The target, an LTD domain-containing protein from Strongyloidea (possibly a single domain of it): MERGSLSELALLELEIYRKMIECEEKRWGKREVNRTQELVKIQESYAQIKKHKTYTGDIRIKDCDEHGNFVVIENAGRDDRRLSGFRISRIIDREERSFTFPALFTLGPRETVQVSAIGSSPDRDNYTHHLVYENDTTWGTSAAFVTRLFNPQGEEVAFFEVRPAS

The starting design, a 67-residue minibinder: MKNYELELRFRTENEDGDEVDVTISLSITEDDGDGYTGKLEATVSSNDPEVVAFLSELLDEIRRRYQ

Predicted starting complex, target first:
Amino acid sequence: MERGSLSELALLELEIYRKMIECEEKRWGKREVNRTQELVKIQESYAQIKKHKTYTGDIRIKDCDEHGNFVVIENAGRDDRRLSGFRISRIIDREERSFTFPALFTLGPRETVQVSAIGSSPDRDNYTHHLVYENDTTWGTSAAFVTRLFNPQGEEVAFFEVRPAS
Amino acid sequence: MKNYELELRFRTENEDGDEVDVTISLSITEDDGDGYTGKLEATVSSNDPEVVAFLSELLDEIRRRYQ
Repeated sequence: MERGSLSELALLELEIYRKMIECEEKRWGKREVNRTQELVKIQESYAQIKKHKTYTGDIRIKDCDEHGNFVVIENAGRDDRRLSGFRISRIIDREERSFTFPALFTLGPRETVQVSAIGSSPDRDNYTHHLVYENDTTWGTSAAFVTRLFNPQGEEVAFFEVRPAS
Repeated sequence: MKNYELELRFRTENEDGDEVDVTISLSITEDDGDGYTGKLEATVSSNDPEVVAFLSELLDEIRRRYQ
């Protein structure tokens, strides 16, 4: 019976947390840990930010600025990809923030586009293209949030989740 | 082809009170063609090279598991 990729990542996450406890015990001396409850304490004590990302095909959400200033989309593939009609969506507190790519917009291989809220300066050293999310001065911030990318047919092609430790 | 990624970021302190940052990234690529199983990539980075060395043992084992 084959285990799904999300389940595999969840198991590997737990192995990583256990190794982090071992690292602290060996490097910083005596730290008492209740081993029957260690996995619960790991998640509360050691991970400060947890990001889950998925994408299908070549187009991914590369980054979501922690301060809500921008979202970065990347063509991770080898061919030009037209993004006309693709839509970035972020929902915070049941309110949707959305940006639709303009007609004829295209990303070449490995190119990126920074979609910045009003008032943010473009970072031309790190990103290939720059567009403006013109609806607000922020994409919004929250303790936990999800950003999705949809193709013009309304199918989700990328997912980016951020969860803080506390 | 579908890609699944997990990134974990930790911030802690060493005995001297210096900040130690650790980032661990895992990704699995599922090939939707015939007969291909998923490919795994795993990386660690930190401003403390001893932490990198310690965690690399686990990451090496994980990578071998998915060859």

The binder's first strand pairs with the target strand running from Q48 to Y55, while its sheet and helix lie against the target helix spanning S5 to W28. All structures and binding effects here are model predictions, and experiments might show otherwise. Every substitution is made in the binder.

What happens with L6N, where the first-strand leucine rests against the target's L9, E13 and K50? Computed binding goes down sharply, and the starting design remains the running best. The variant cannot be placed reliably. A polar amide probably suits this partly greasy pocket poorly.

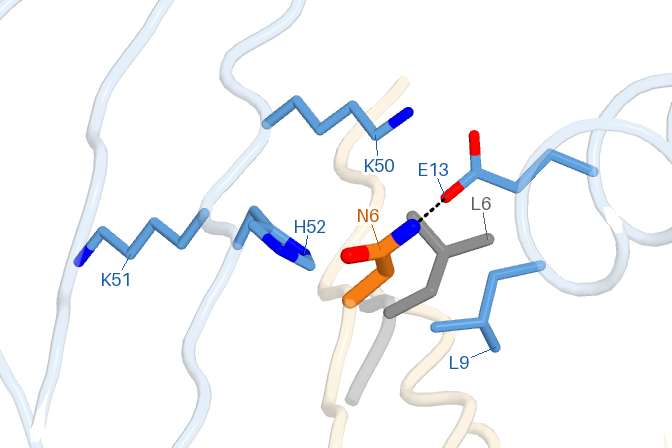
L6N near the target's L9, E13 and K50, with the old side chain gray, the new one orange and target residues blue. Throughout, dashed lines are the polar contacts of just the one model drawn; a bond that most other predictions lack is treated as absent in the text.

How does N14Y fare, replacing an asparagine that only grazes the target's W28? Computed binding goes up, making this the running best. The tyrosine hydrogen-bonds to the target's E24 and R27 and lies against R27 and R31, while binder D16 and D18 gain salt bridges to R31. Its longer reach likely helps engage this charged patch.

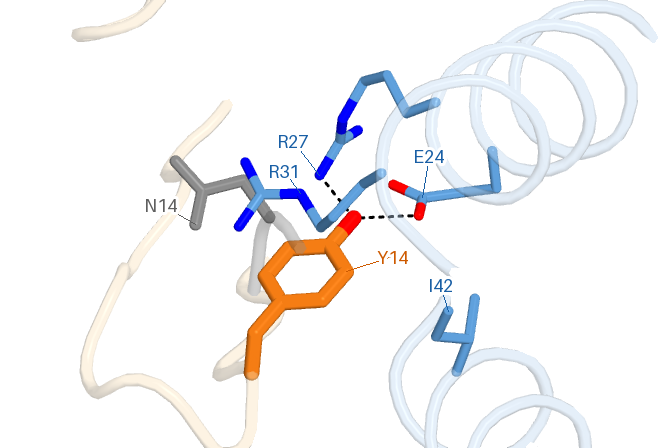
N14Y by the target's E24, R27 and R31, with the old binder overlaid on the new pose.

What about E5G with R9I? Both sit in the paired strand, E5 forming salt bridges with the target's K53 and R60, and R9 touching I49. The pair sends computed binding up and is carried forward. Backbone pairing survives, G5 gives up the salt bridges, and I9 contacts both I49 and K51. Isoleucine's preference for strands may help, though this round cannot separate the substitutions.

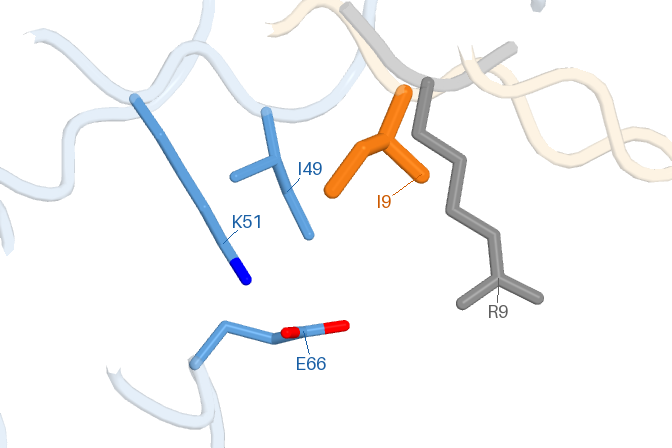
R9I beside the target's I49, K51 and E66.

What comes of G5Q and Y36R? The glycine pairs with the target's K53 backbone, and the loop tyrosine brushes E2, R3 and S5. Computed binding holds about level, so the running best stays. Q5 adds side-chain contact with K53, and R36 merely skims E2. Position 5 apparently has room for a side chain.

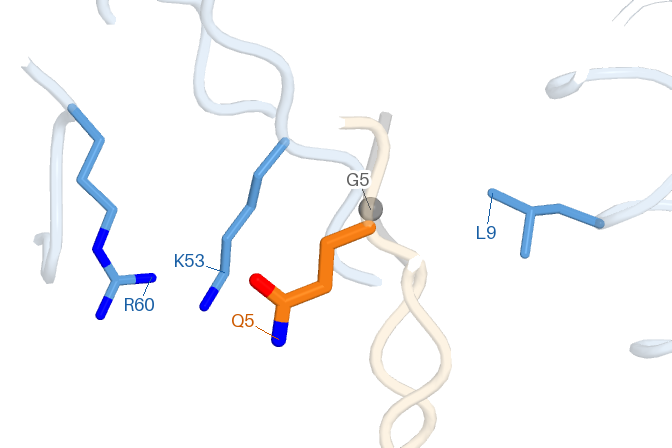
G5Q with the target's L9, K53 and R60.

Where do L40N and F54L lead? Binder L40 hardly reaches the target's L12, while F54, on the binder's helix, covers K19, E22, C23 and K26. Down goes computed binding, by a wide margin. N40 has no lasting target contact and L54 keeps only C23. Lost helix contact could be responsible, as could a polar residue unsettling the binder's core.

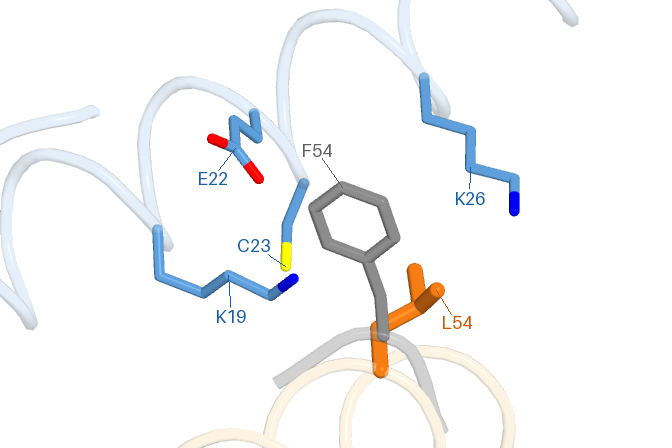
F54L facing the target's K19, E22, C23 and K26.

And Y4N with F10A? Y4 leans on the target's S5 and L6, and F10 nestles among Y17, M20, Y46 and A47. Computed binding goes far down. N4 touches S5 and T54, A10 retains only Y46, and backbone bonding between binder M1 and target G57 disappears. Removing rings from both ends of the strand plausibly loosens it.

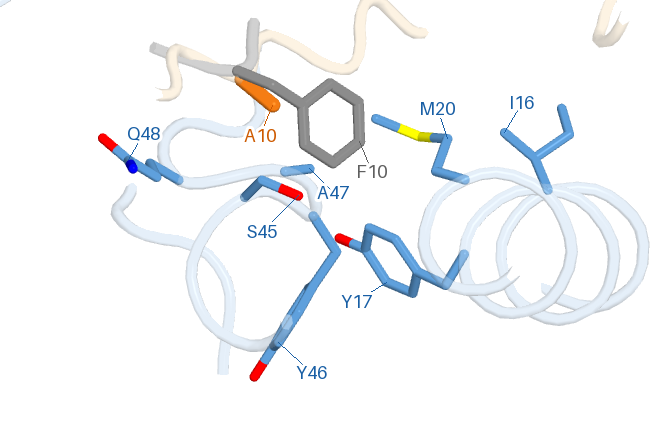
F10A amid the target's Y17, M20, Y46 and A47.

What if Y4N comes with L6F, so that the tyrosine on the target's S5 and L6 changes alongside the leucine now touching E13 and H52? Computed binding goes down steeply. F6 reaches the target's L9, E13 and I16, but N4 makes only faint contact, and backbone bonds to Y55 and G57 vanish. The strand's start seems to peel away, through either change or both.

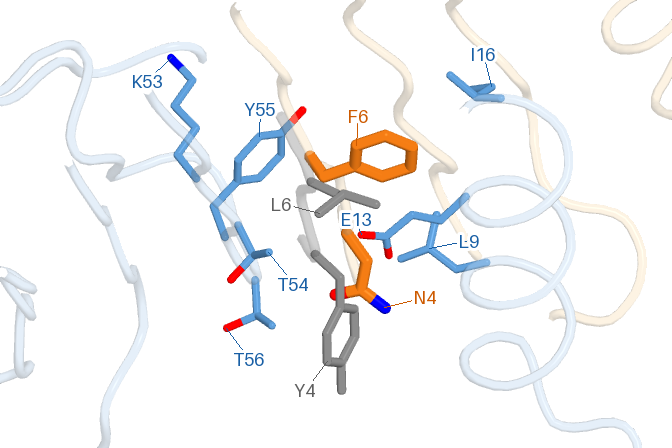
L6F and Y4N near the target's L9, E13, I16 and Y55.

How does E7R do, given that the glutamate pairs with and lies against the target's K51, close to the like-charged D63? The result is a large step down in computed binding, with no dependable pose. Although arginine might complement D63, the target's nearby K51 and K53 may favor an acidic neighbor.

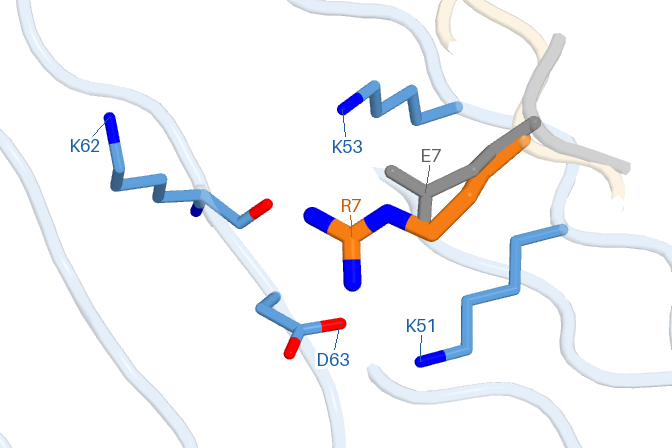
E7R, overlaid on the earlier pose, near the target's K51, K53 and D63.

What does G5N do at the glycine paired with the target's K53 backbone? It takes computed binding a long way down, leaving no trustworthy pose. Size alone is an unlikely cause, since glutamate and glutamine both fit here. Asparagine's short amide may compete with backbone pairing, but the contacts cannot confirm that.

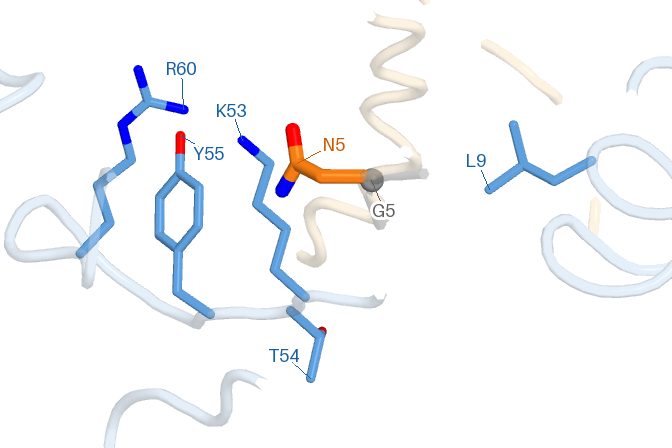
G5N, overlaid on the earlier pose, by the target's K53, T54 and R60.

What follows from Y4W and R11Y, when Y4 touches the target's S5 and L6, and R11 forms a salt bridge with E66? Computed binding goes down. W4 meets the target's L6 and T54, while Y11 finds no consistent partner. Either the bulkier ring at 4 or the lost contact at 11 could matter.

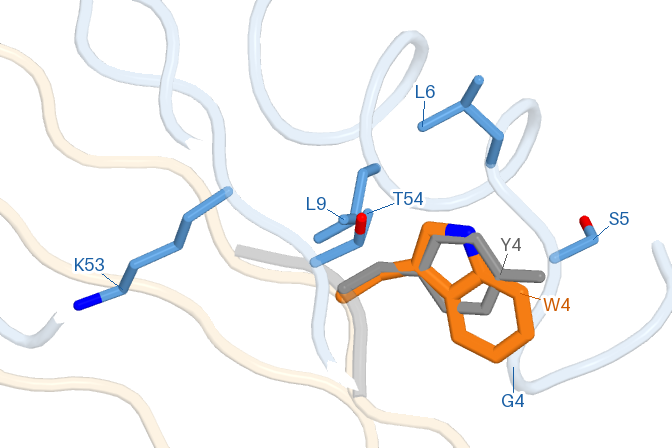
Y4W among the target's S5, L6 and T54.

How about I28T, at a second-strand isoleucine resting on the target's S5 and L9? With it, computed binding goes down. Threonine scarcely reaches L9, suggesting that a smaller, more polar side chain covers this nonpolar spot less well.

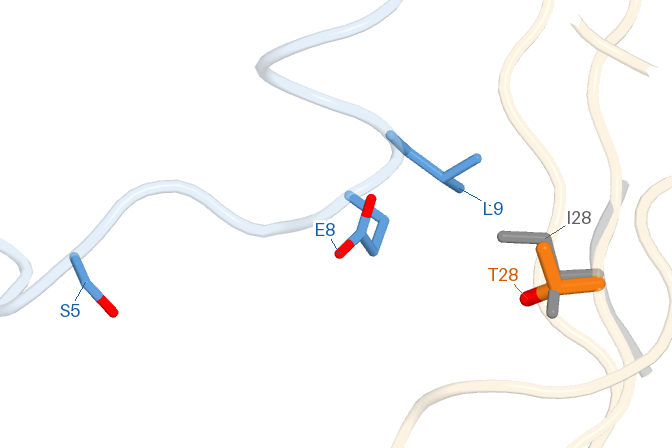
I28T opposite the target's S5, E8 and L9.

What results from E7N plus R65Y? E7 sits against the target's K51, and R65, on the binder's helix, forms a salt bridge with E15. Computed binding goes down heavily, and no reliable pose emerges. Both substitutions remove a charge facing an opposite one, so either may contribute.

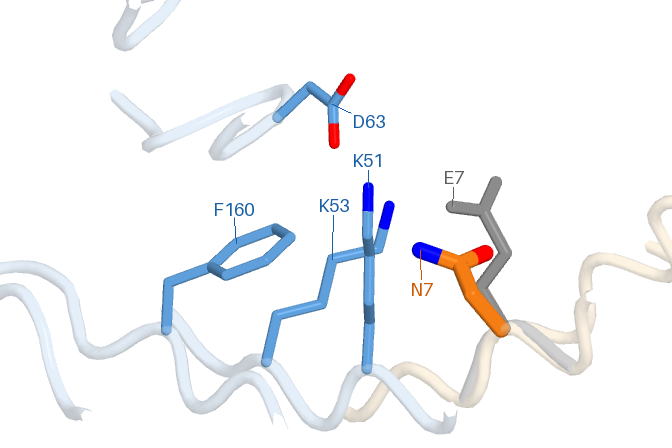
E7N, overlaid on the earlier pose, near the target's K51, K53 and D63.

What of Y14N with F54I? The tyrosine hydrogen-bonds to the target's E24 and R27, and the phenylalanine spans K19, E22, C23 and K26. Computed binding goes up, giving a new running best. The restored N14 only grazes the target's W28, I54 settles against C23, K26 and R27, and binder T12 regains a hydrogen bond to E24. The helices may fit together better, but neither substitution is tested alone in this design.

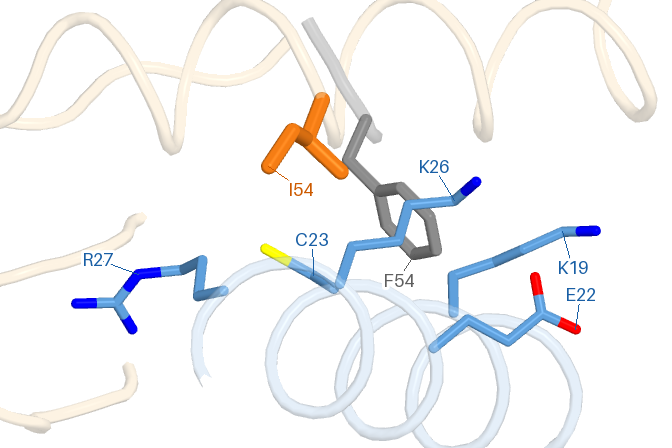
F54I against the target's C23, K26 and R27.

How does F10Q play out, with the ring tucked among the target's I16, Y17, M20, Y46 and A47? Computed binding goes down markedly. Of those contacts, glutamine keeps only M20, adding a hydrogen bond to the target's S45 backbone. That bond probably cannot make up for vacating a hydrophobic pocket.

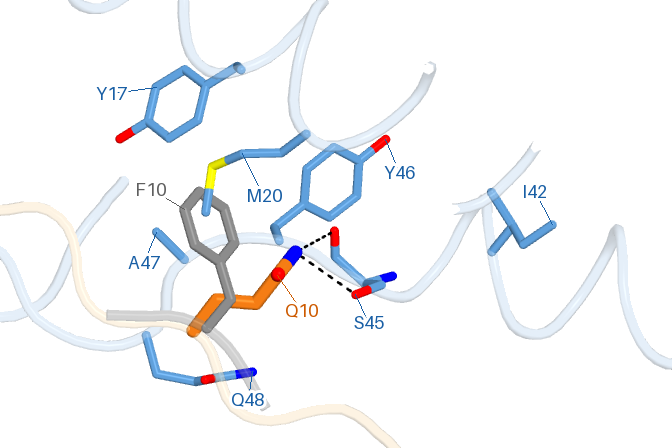
F10Q near the target's Y17, M20, S45 and Y46.

What does R11M bring, where the arginine now lies along the target's Q48? Computed binding is essentially unchanged, and the running best keeps R11. Methionine makes the same contact, so the charge appears dispensable here.

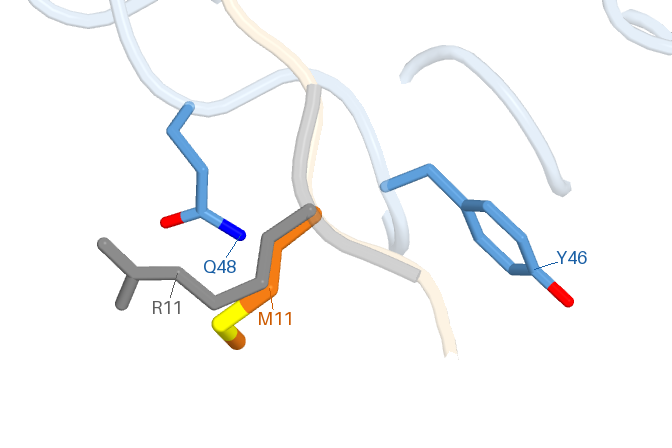
R11M beside the target's Y46 and Q48.

And I9R, restoring the original residue where isoleucine touches the target's I49 and K51? This moves computed binding down. Arginine preserves backbone pairing and forms a salt bridge with the target's E66, but puts a positive charge beside K51. Isolated this way, isoleucine is favored, probably for fitting against K51 without repelling it.

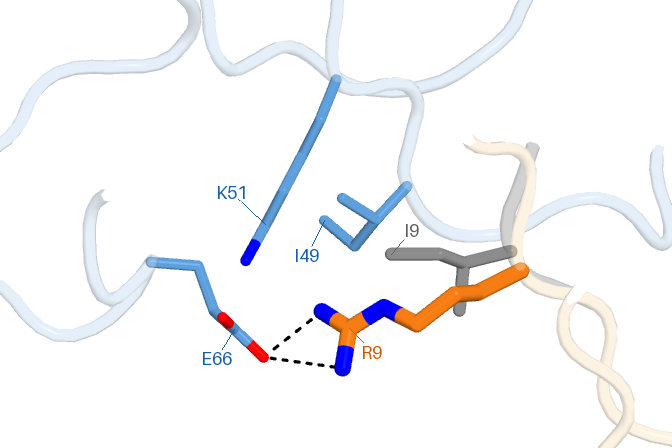
I9R with the target's I49, K51 and E66.

What happens with E7W and R11I, where E7 pairs with the target's K51 near D63, and R11 touches Q48? Computed binding goes down a great deal. W7 lies against K51 and D63, and I11 keeps Q48. Added contact does not explain the loss, though every variant lacking E7 has fared poorly.

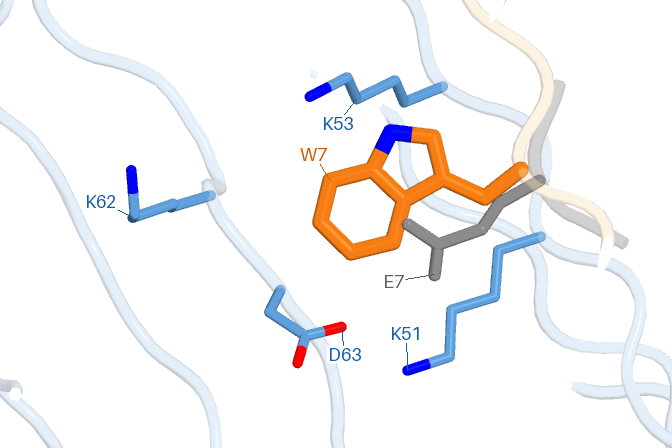
E7W near the target's K51, K53 and D63.

The best design overall comes from round 13. It carries E5G, R9I and F54I, and its computed binding is far above the start's, with a confidently modelled interface.

Its sequence: MKNYGLELIFRTENEDGDEVDVTISLSITEDDGDGYTGKLEATVSSNDPEVVAILSELLDEIRRRYQ

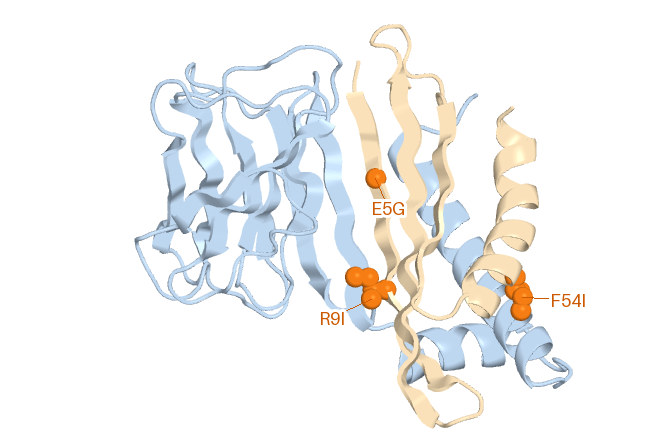
The final complex, target pale blue and binder pale orange, with side chains that differ from the start as orange spheres.

For this target, the predictions favor an unbroken binder strand paired along Q48 to G57. Binder F10 fills the pocket between the target's helix and strand, while L6 and I28 cover the target's L9, and all three prefer nonpolar side chains. Isoleucine suits position 9 better than arginine. Glutamate at 7 and tyrosine at 4 look worth keeping, although Y4 was only changed alongside other residues. Position 11 accepts arginine or methionine.

On the binder's helix, the favored design sets I54, L55 and L58 against the target's C23 and its neighbors, with E61 and R65 forming salt bridges to K19 and E15. The predictions argue against asparagine at 5 or 6, arginine at 7, and trading nonpolar packing at 10 or 28 for a polar group.